The binder, a nanobody, covers a mostly helical surface of an anti-sigma-factor antagonist (STAS) domain protein from Methanomicrobiales, where a serine-rich stretch adjoins a hydrophobic patch. All structures and outcomes here come from computational prediction, and none has been confirmed by experiment.

Target sequence: MEDHLSIQEREISGITILDISGRIDAATSSQIEGELGKKIDTGVTTLILNMKDLSYISSSGLRVILAALKRVKAEEGTIALATLQPGPGEVFKMTGFDRLFPISPSVEQAVEKLKS

Starting binder: QVQLVESGGGLVQPGGSLRLSCVASGFTDDPDLIYFMGWFRQAPGKEREGLSRINLEILGLTSYSDSVKGRFTISRDNAKNTVYLQMNSLKPEDTAVYYCARQRITPRFTSTVDYWGQGTQVTVSS

Folding the sequences together gives this model.
Amino acid sequence: MEDHLSIQEREISGITILDISGRIDAATSSQIEGELGKKIDTGVTTLILNMKDLSYISSSGLRVILAALKRVKAEEGTIALATLQPGPGEVFKMTGFDRLFPISPSVEQAVEKLKS
Amino acid sequence: QVQLVESGGGLVQPGGSLRLSCVASGFTDDPDLIYFMGWFRQAPGKEREGLSRINLEILGLTSYSDSVKGRFTISRDNAKNTVYLQMNSLKPEDTAVYYCARQRITPRFTSTVDYWGQGTQVTVSS
């Protein structure tokens, strides 16, 4: 039963979207690390993480996402966050992560910002 | 064996500076939690107030209360497990006992202080 973290990929307007549901914690962070790494290894430099169904993120999860951000920034890309919920949103505010990532209230808005 | 030990307090004239230190020992981090070190103070007859905090594990990002922003700077020396509070342009109203604190984000997405230091007195008087 894999109900702790689920990641589904799709594409909108040429931009890769990862739809994330569940928890990113010490037990699951290697899974999202692998998915981000795989996309970045293929040359993807701009990603949207759809966090609509993300219920929790830990320090181990934040480290994984930060490392991925650093990798894509080195190639002039970015990782944008969409639909961040209040709980994980407070984590981003308390850690200052909200200052490092573009954050949009919807995937559609995130796509619109990144198309320019 | 968990300890937070403050030092660096004392008597200083208005406009002066002090640097407080807080050495942390005995802590084991839970990789599923997020930790900060922070400085608080309590003046006579007032409630304890938060002044500044620094994230321990990710980028060392900092925050400050409006009352000290621009005058106080929090910093960390990771090699020494030490957090500092540089206090400049001190005023008589900064007179208080200053406490180092270790905080974490709870599973309910709030912060809580798990450990307090013993406190160090800062007195700003002419």

Numbering runs sequentially along each chain rather than by an antibody scheme. Each mutant is compared with the baseline, the best design so far.

## Mutant 1: positions 36 and 58

What happens with isoleucine in place of the binder's Phe36 and leucine in place of Ile58?

Prediction: Little changes. Position 36 keeps the target's Met94 but loses Thr95, while position 58 trades the target's Leu66 for Arg63 and Phe97. Both stay hydrophobic, and contacts gained may offset those lost.

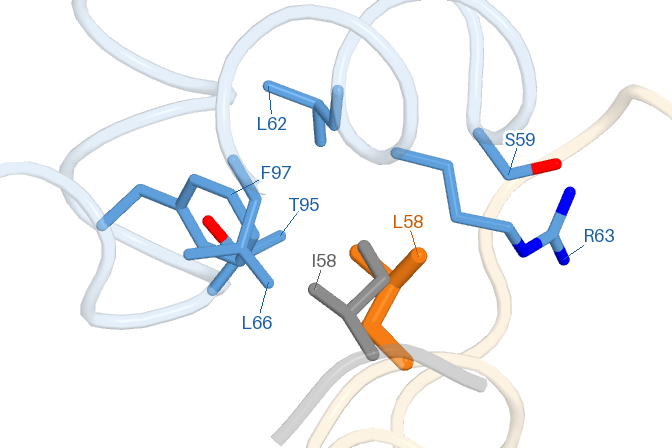
Leucine (orange) in place of Ile58 (gray), with target residues in blue, including Leu62, Leu66 and Phe97. The close-ups each come from a single predicted structure, whose polar contacts are dashed; the text follows the consensus of the predictions, so the two can differ.

## Mutant 2: positions 31 and 32

How does the binder fare with leucine in place of Pro31 and serine in place of Asp32?

Prediction: The loss is large. The original CDR1 pair lies against the target's Ala26 and hydrogen-bonds to Ala26, Tyr56 and Ser59. The mutant cannot be placed reliably, and neither replacement can be blamed alone.

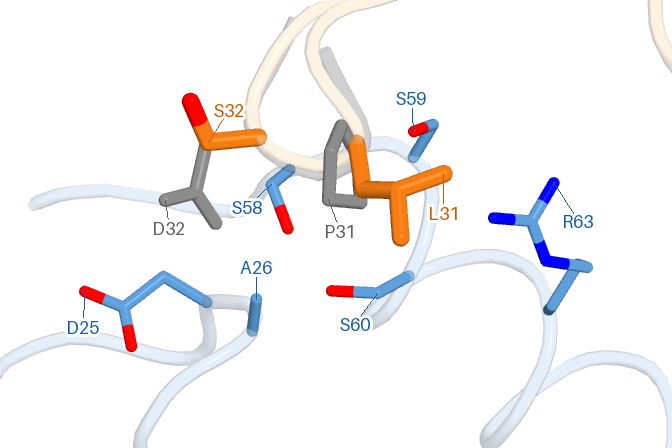
Leu31 and Ser32 overlaid on the earlier pose, near the target's Asp25, Ala26 and Ser59.

## Mutant 3: position 111

What does leucine in place of Ser111 do in CDR3?

Prediction: It brings a large gain and joins the baseline. Either residue only grazes the target's Met94, though binder Ile58 adds contact with target Ser59. These contacts do not explain so large an effect.

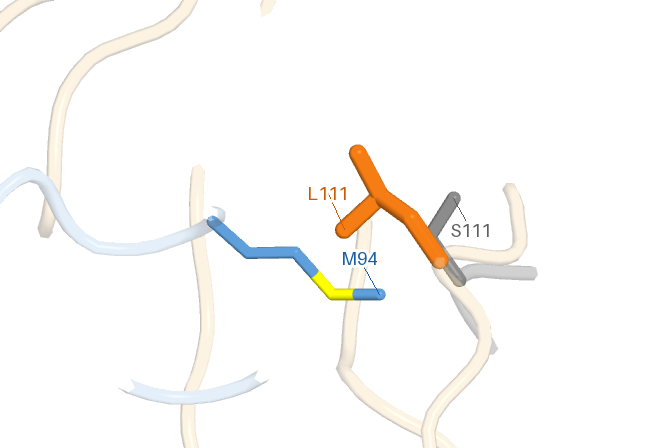
Leucine in place of Ser111, beside the target's Met94.

## Mutant 4: positions 55 and 110

What follows from valine in place of the binder's Asn55 and isoleucine in place of Thr110?

Prediction: A gain results, and both carry forward. Val55 gives up a hydrogen bond to the backbone of target Thr95 but still rests against that residue, perhaps a better setting for a nonpolar group. Position 110 loses its faint contact with target Met94.

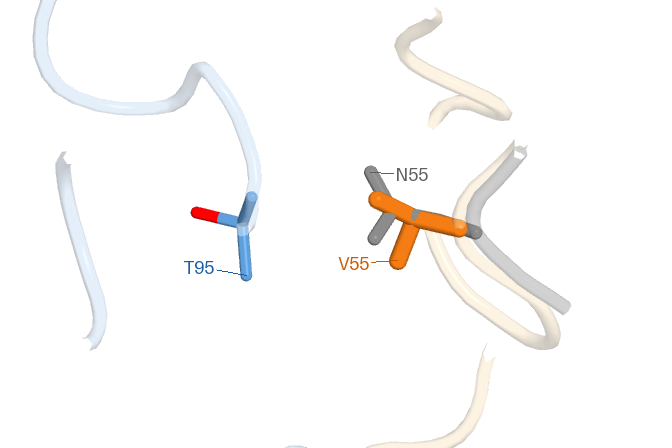
Valine in place of Asn55, beside the target's Thr95.

## Mutant 5: position 34

How does glutamate in place of the binder's Ile34 perform?

Prediction: A large loss is expected. Ile34 nestles against the target's Ser58, Ser59 and Leu62, whereas the mutant has no dependable placement. Burying a charge here is probably costly.

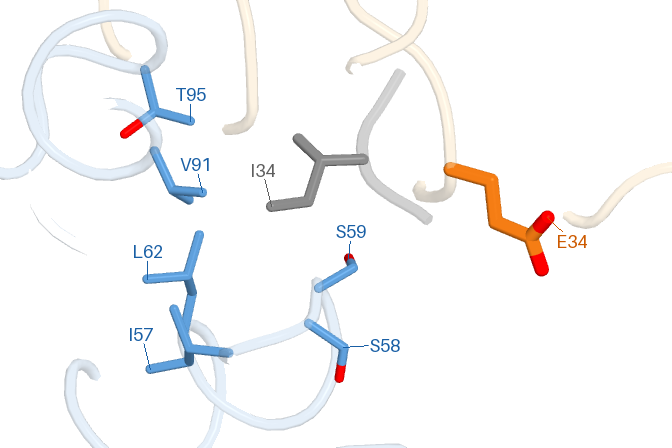
Glutamate in place of Ile34, overlaid on the earlier pose near the target's Ser58, Ser59 and Leu62.

## Mutant 6: position 59

What about aspartate in place of Leu59 in CDR2?

Prediction: This is a loss. Leucine meets the target's Leu66, but aspartate finds no lasting partner, and binder Leu61 leaves target Gly96. A short, charged side chain seems ill suited to this hydrophobic spot.

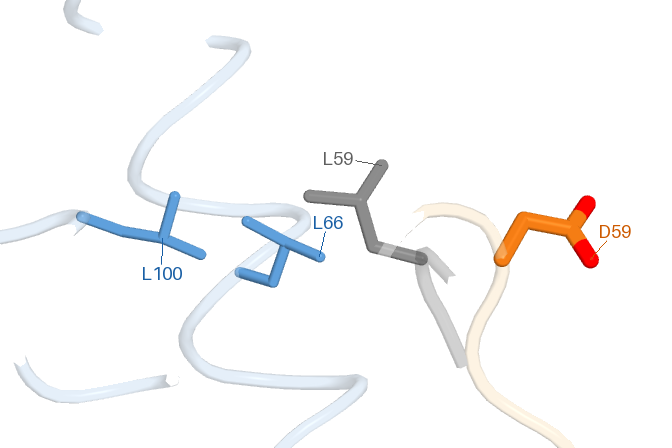
Aspartate in place of Leu59, near the target's Leu66 and Leu100.

## Mutant 7: positions 31 and 107

What comes of serine in place of the binder's Pro31 and phenylalanine in place of Pro107?

Prediction: The mutant is about level with the baseline. Before and after, position 31 only brushes the target's Ala26, Ser59 and Ser60, and position 107 its Tyr56, suggesting that neither side chain contributes much.

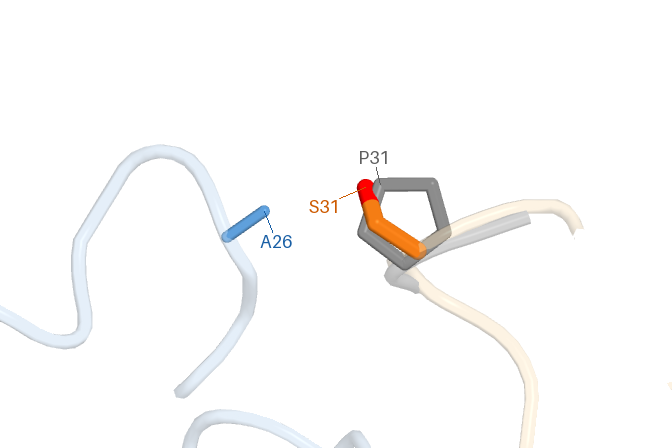
Serine in place of Pro31, beside the target's Ala26.

## Mutant 8: position 110

What is the effect of threonine in place of Ile110, restoring the binder's starting residue?

Prediction: Neither gain nor loss emerges, so Ile110 stays. Threonine skims the target's Met94, while isoleucine has no consistent contact. This points to Val55 as the source of the gain in mutant 4.

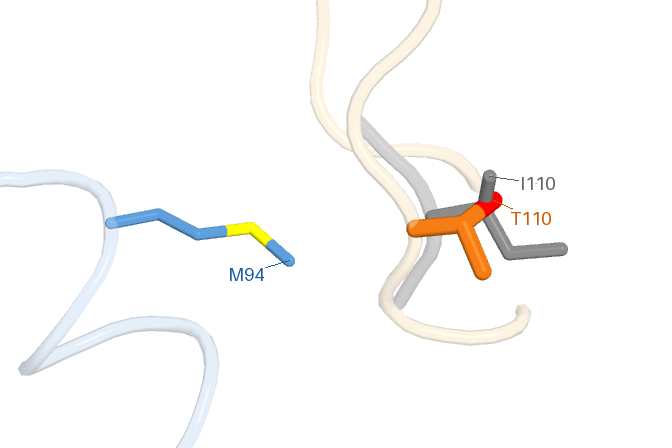
Threonine in place of Ile110, near the target's Met94.

## Mutant 9: positions 34 and 36

How does CDR1 respond to tryptophan in place of Ile34 and glycine in place of Phe36?

Prediction: The pair causes a large loss. The original residues cover the target's Ser58, Ser59, Leu62, Met94 and Thr95, and the mutant's position is uncertain. Tryptophan may crowd the site, glycine may leave a cavity, or both.

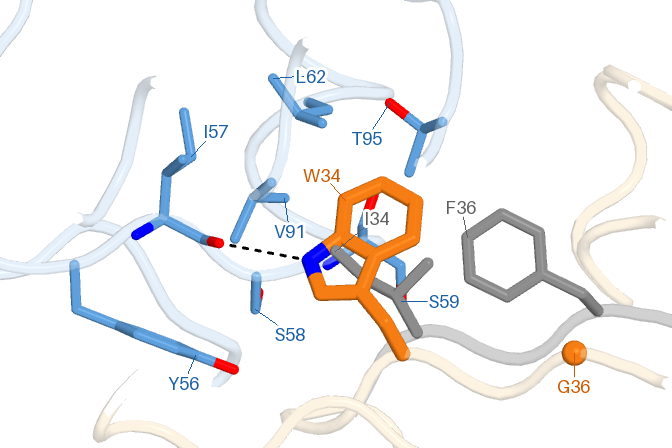
Trp34 and Gly36 replacements, with target residues including Ser58, Leu62 and Thr95.

## Mutant 10: position 57

What does asparagine in place of Glu57 do in CDR2?

Prediction: A gain makes this the new baseline. Glutamate hardly reaches the target's Ser59 and Arg63, whereas Asn57 hydrogen-bonds to Arg63 through its own backbone. Binder Asp32 also bonds to target Ser58 and no longer sits close to the negative charge of target Asp25, so the benefit may be partly indirect.

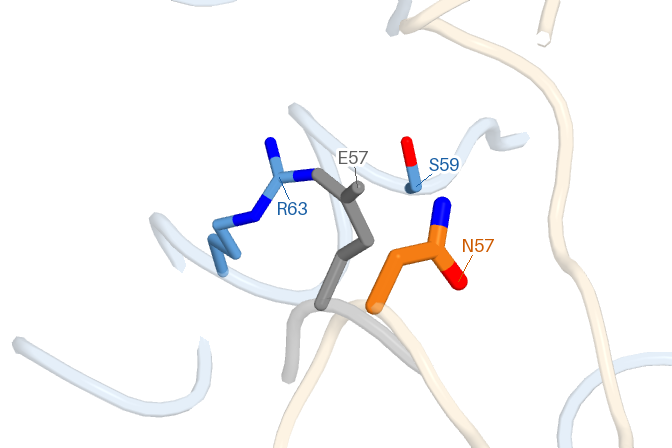
Asparagine in place of Glu57, beside the target's Ser59 and Arg63.

## Mutant 11: positions 32 and 105

What happens with serine in place of the binder's Asp32 and tyrosine in place of Ile105?

Prediction: A large loss follows. Asp32 hydrogen-bonds to the target's Ala26, Ser58, Ser59 and Ser60, while serine offers only a backbone bond to Tyr56. Tyr105 retains the target's Val91 and Met94 and adds Glu90. The missing network is a plausible cause, but neither replacement is tested alone.

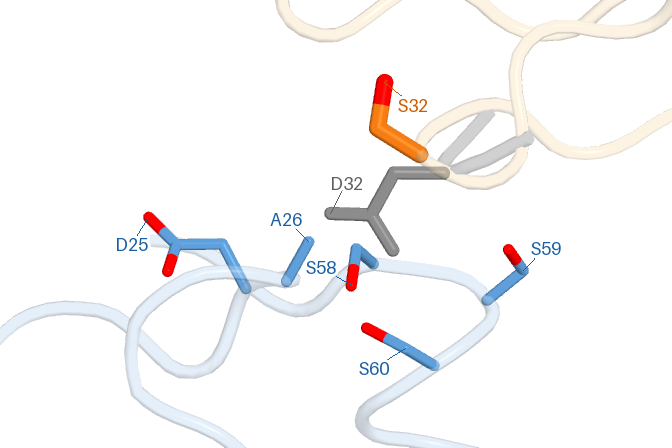
Serine in place of Asp32, near the target's Ala26, Ser58, Ser59 and Ser60.

## Mutant 12: position 109

How does serine in place of Phe109 affect the binder?

Prediction: There is no appreciable change. The ring spans the target's Tyr56, Gly87, Pro88 and Val91, while serine reaches only Gly87. That broad contact apparently adds little.

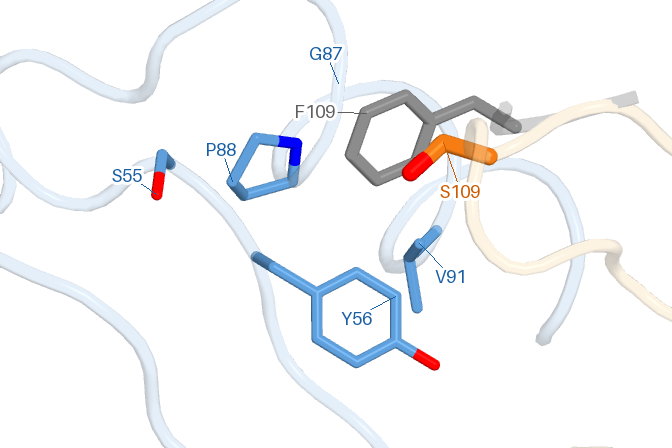
Serine in place of Phe109, near the target's Tyr56, Gly87 and Pro88.

## Mutant 13: position 109

And leucine in place of the binder's Phe109?

Prediction: The outcome is essentially neutral, and Phe109 remains. Leucine touches the same target residues as phenylalanine, further suggesting that an aromatic ring is optional.

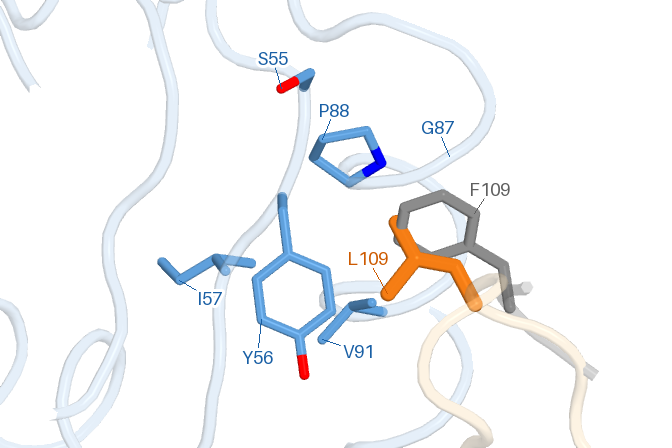
Leucine in place of Phe109, near the target's Tyr56, Pro88 and Val91.

## Mutant 14: positions 61 and 105

What results from phenylalanine in place of the binder's Leu61 and arginine in place of Ile105?

Prediction: Together they give a large loss. Position 61 shifts from the target's Phe97 and Leu100 toward Met94, Thr95 and Arg99, and position 105 loses target Val91. Extra bulk at the first site or charge at the second could disturb hydrophobic packing.

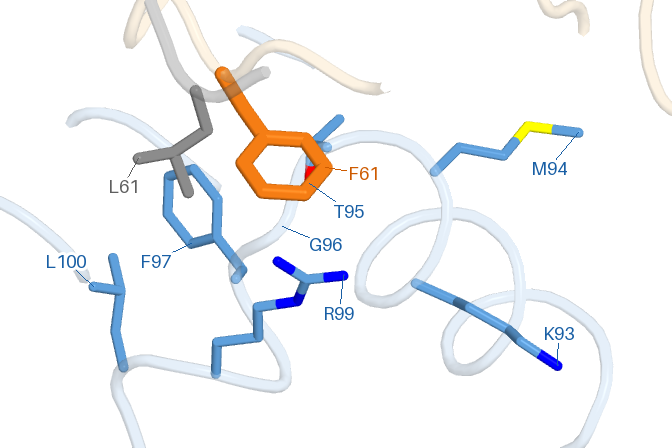
Phenylalanine in place of Leu61, near the target's Gly96, Phe97, Arg99 and Leu100.

## Mutant 15: position 34

How does the binder fare with threonine in place of Ile34?

Prediction: It suffers a large loss. Packing against the target's Ser58, Ser59 and Thr95 gives way to a hydrogen bond with the Ser59 backbone. Binder Asp32 loses bonds to target Ser59 and the Ser60 backbone and again approaches target Asp25, suggesting that isoleucine helps position CDR1.

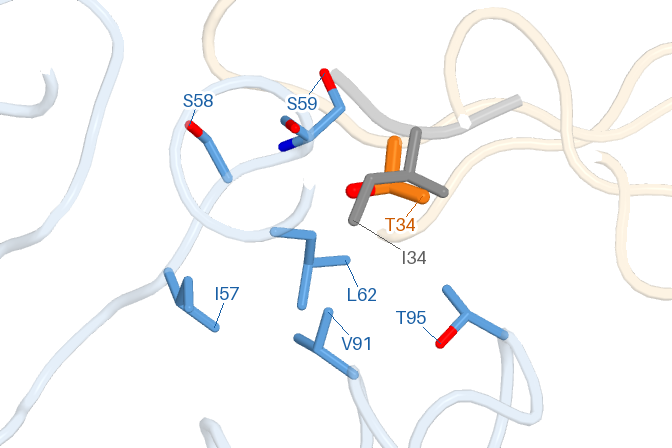
Threonine in place of Ile34, near the target's Ser58, Ser59 and Thr95.

## What the target wants

The best design carries Val55, Asn57, Ile110 and Leu111, a large predicted gain over the start, and its interface is modelled with confidence.

Final binder: QVQLVESGGGLVQPGGSLRLSCVASGFTDDPDLIYFMGWFRQAPGKEREGLSRIVLNILGLTSYSDSVKGRFTISRDNAKNTVYLQMNSLKPEDTAVYYCARQRITPRFILTVDYWGQGTQVTVSS

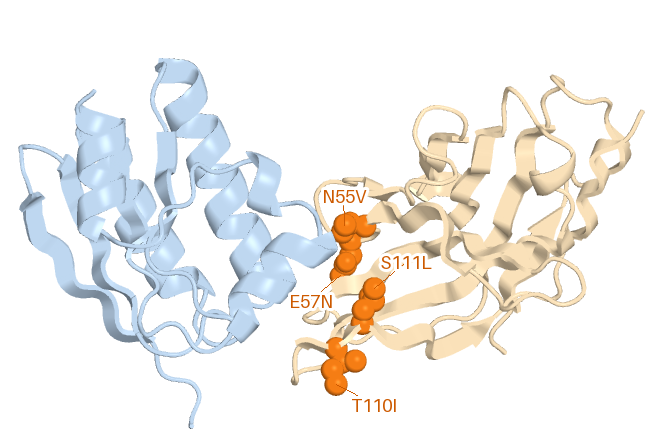
The final complex, with the target pale blue, the binder pale orange and side chains that differ from the start as orange spheres.

In the binder's CDR1, the predictions favor nonpolar isoleucine at 34 and probably aspartate at 32, which hydrogen-bonds with the target's serine stretch. In CDR2 they favor valine at 55, neutral asparagine at 57 and leucine at 59, and in CDR3 leucine at 111, beside the target's Met94. Hydrophobic binder residues at 36, 58, 61 and 105 complete the packing, though the evidence for these and for Asp32 comes from paired replacements. Positions 109 and 110 are tolerant.

The predictions argue against charged or small polar residues at 34 and aspartate at 59. They also disfavor the pairs Leu31 with Ser32, Ser32 with Tyr105, Trp34 with Gly36, and Phe61 with Arg105.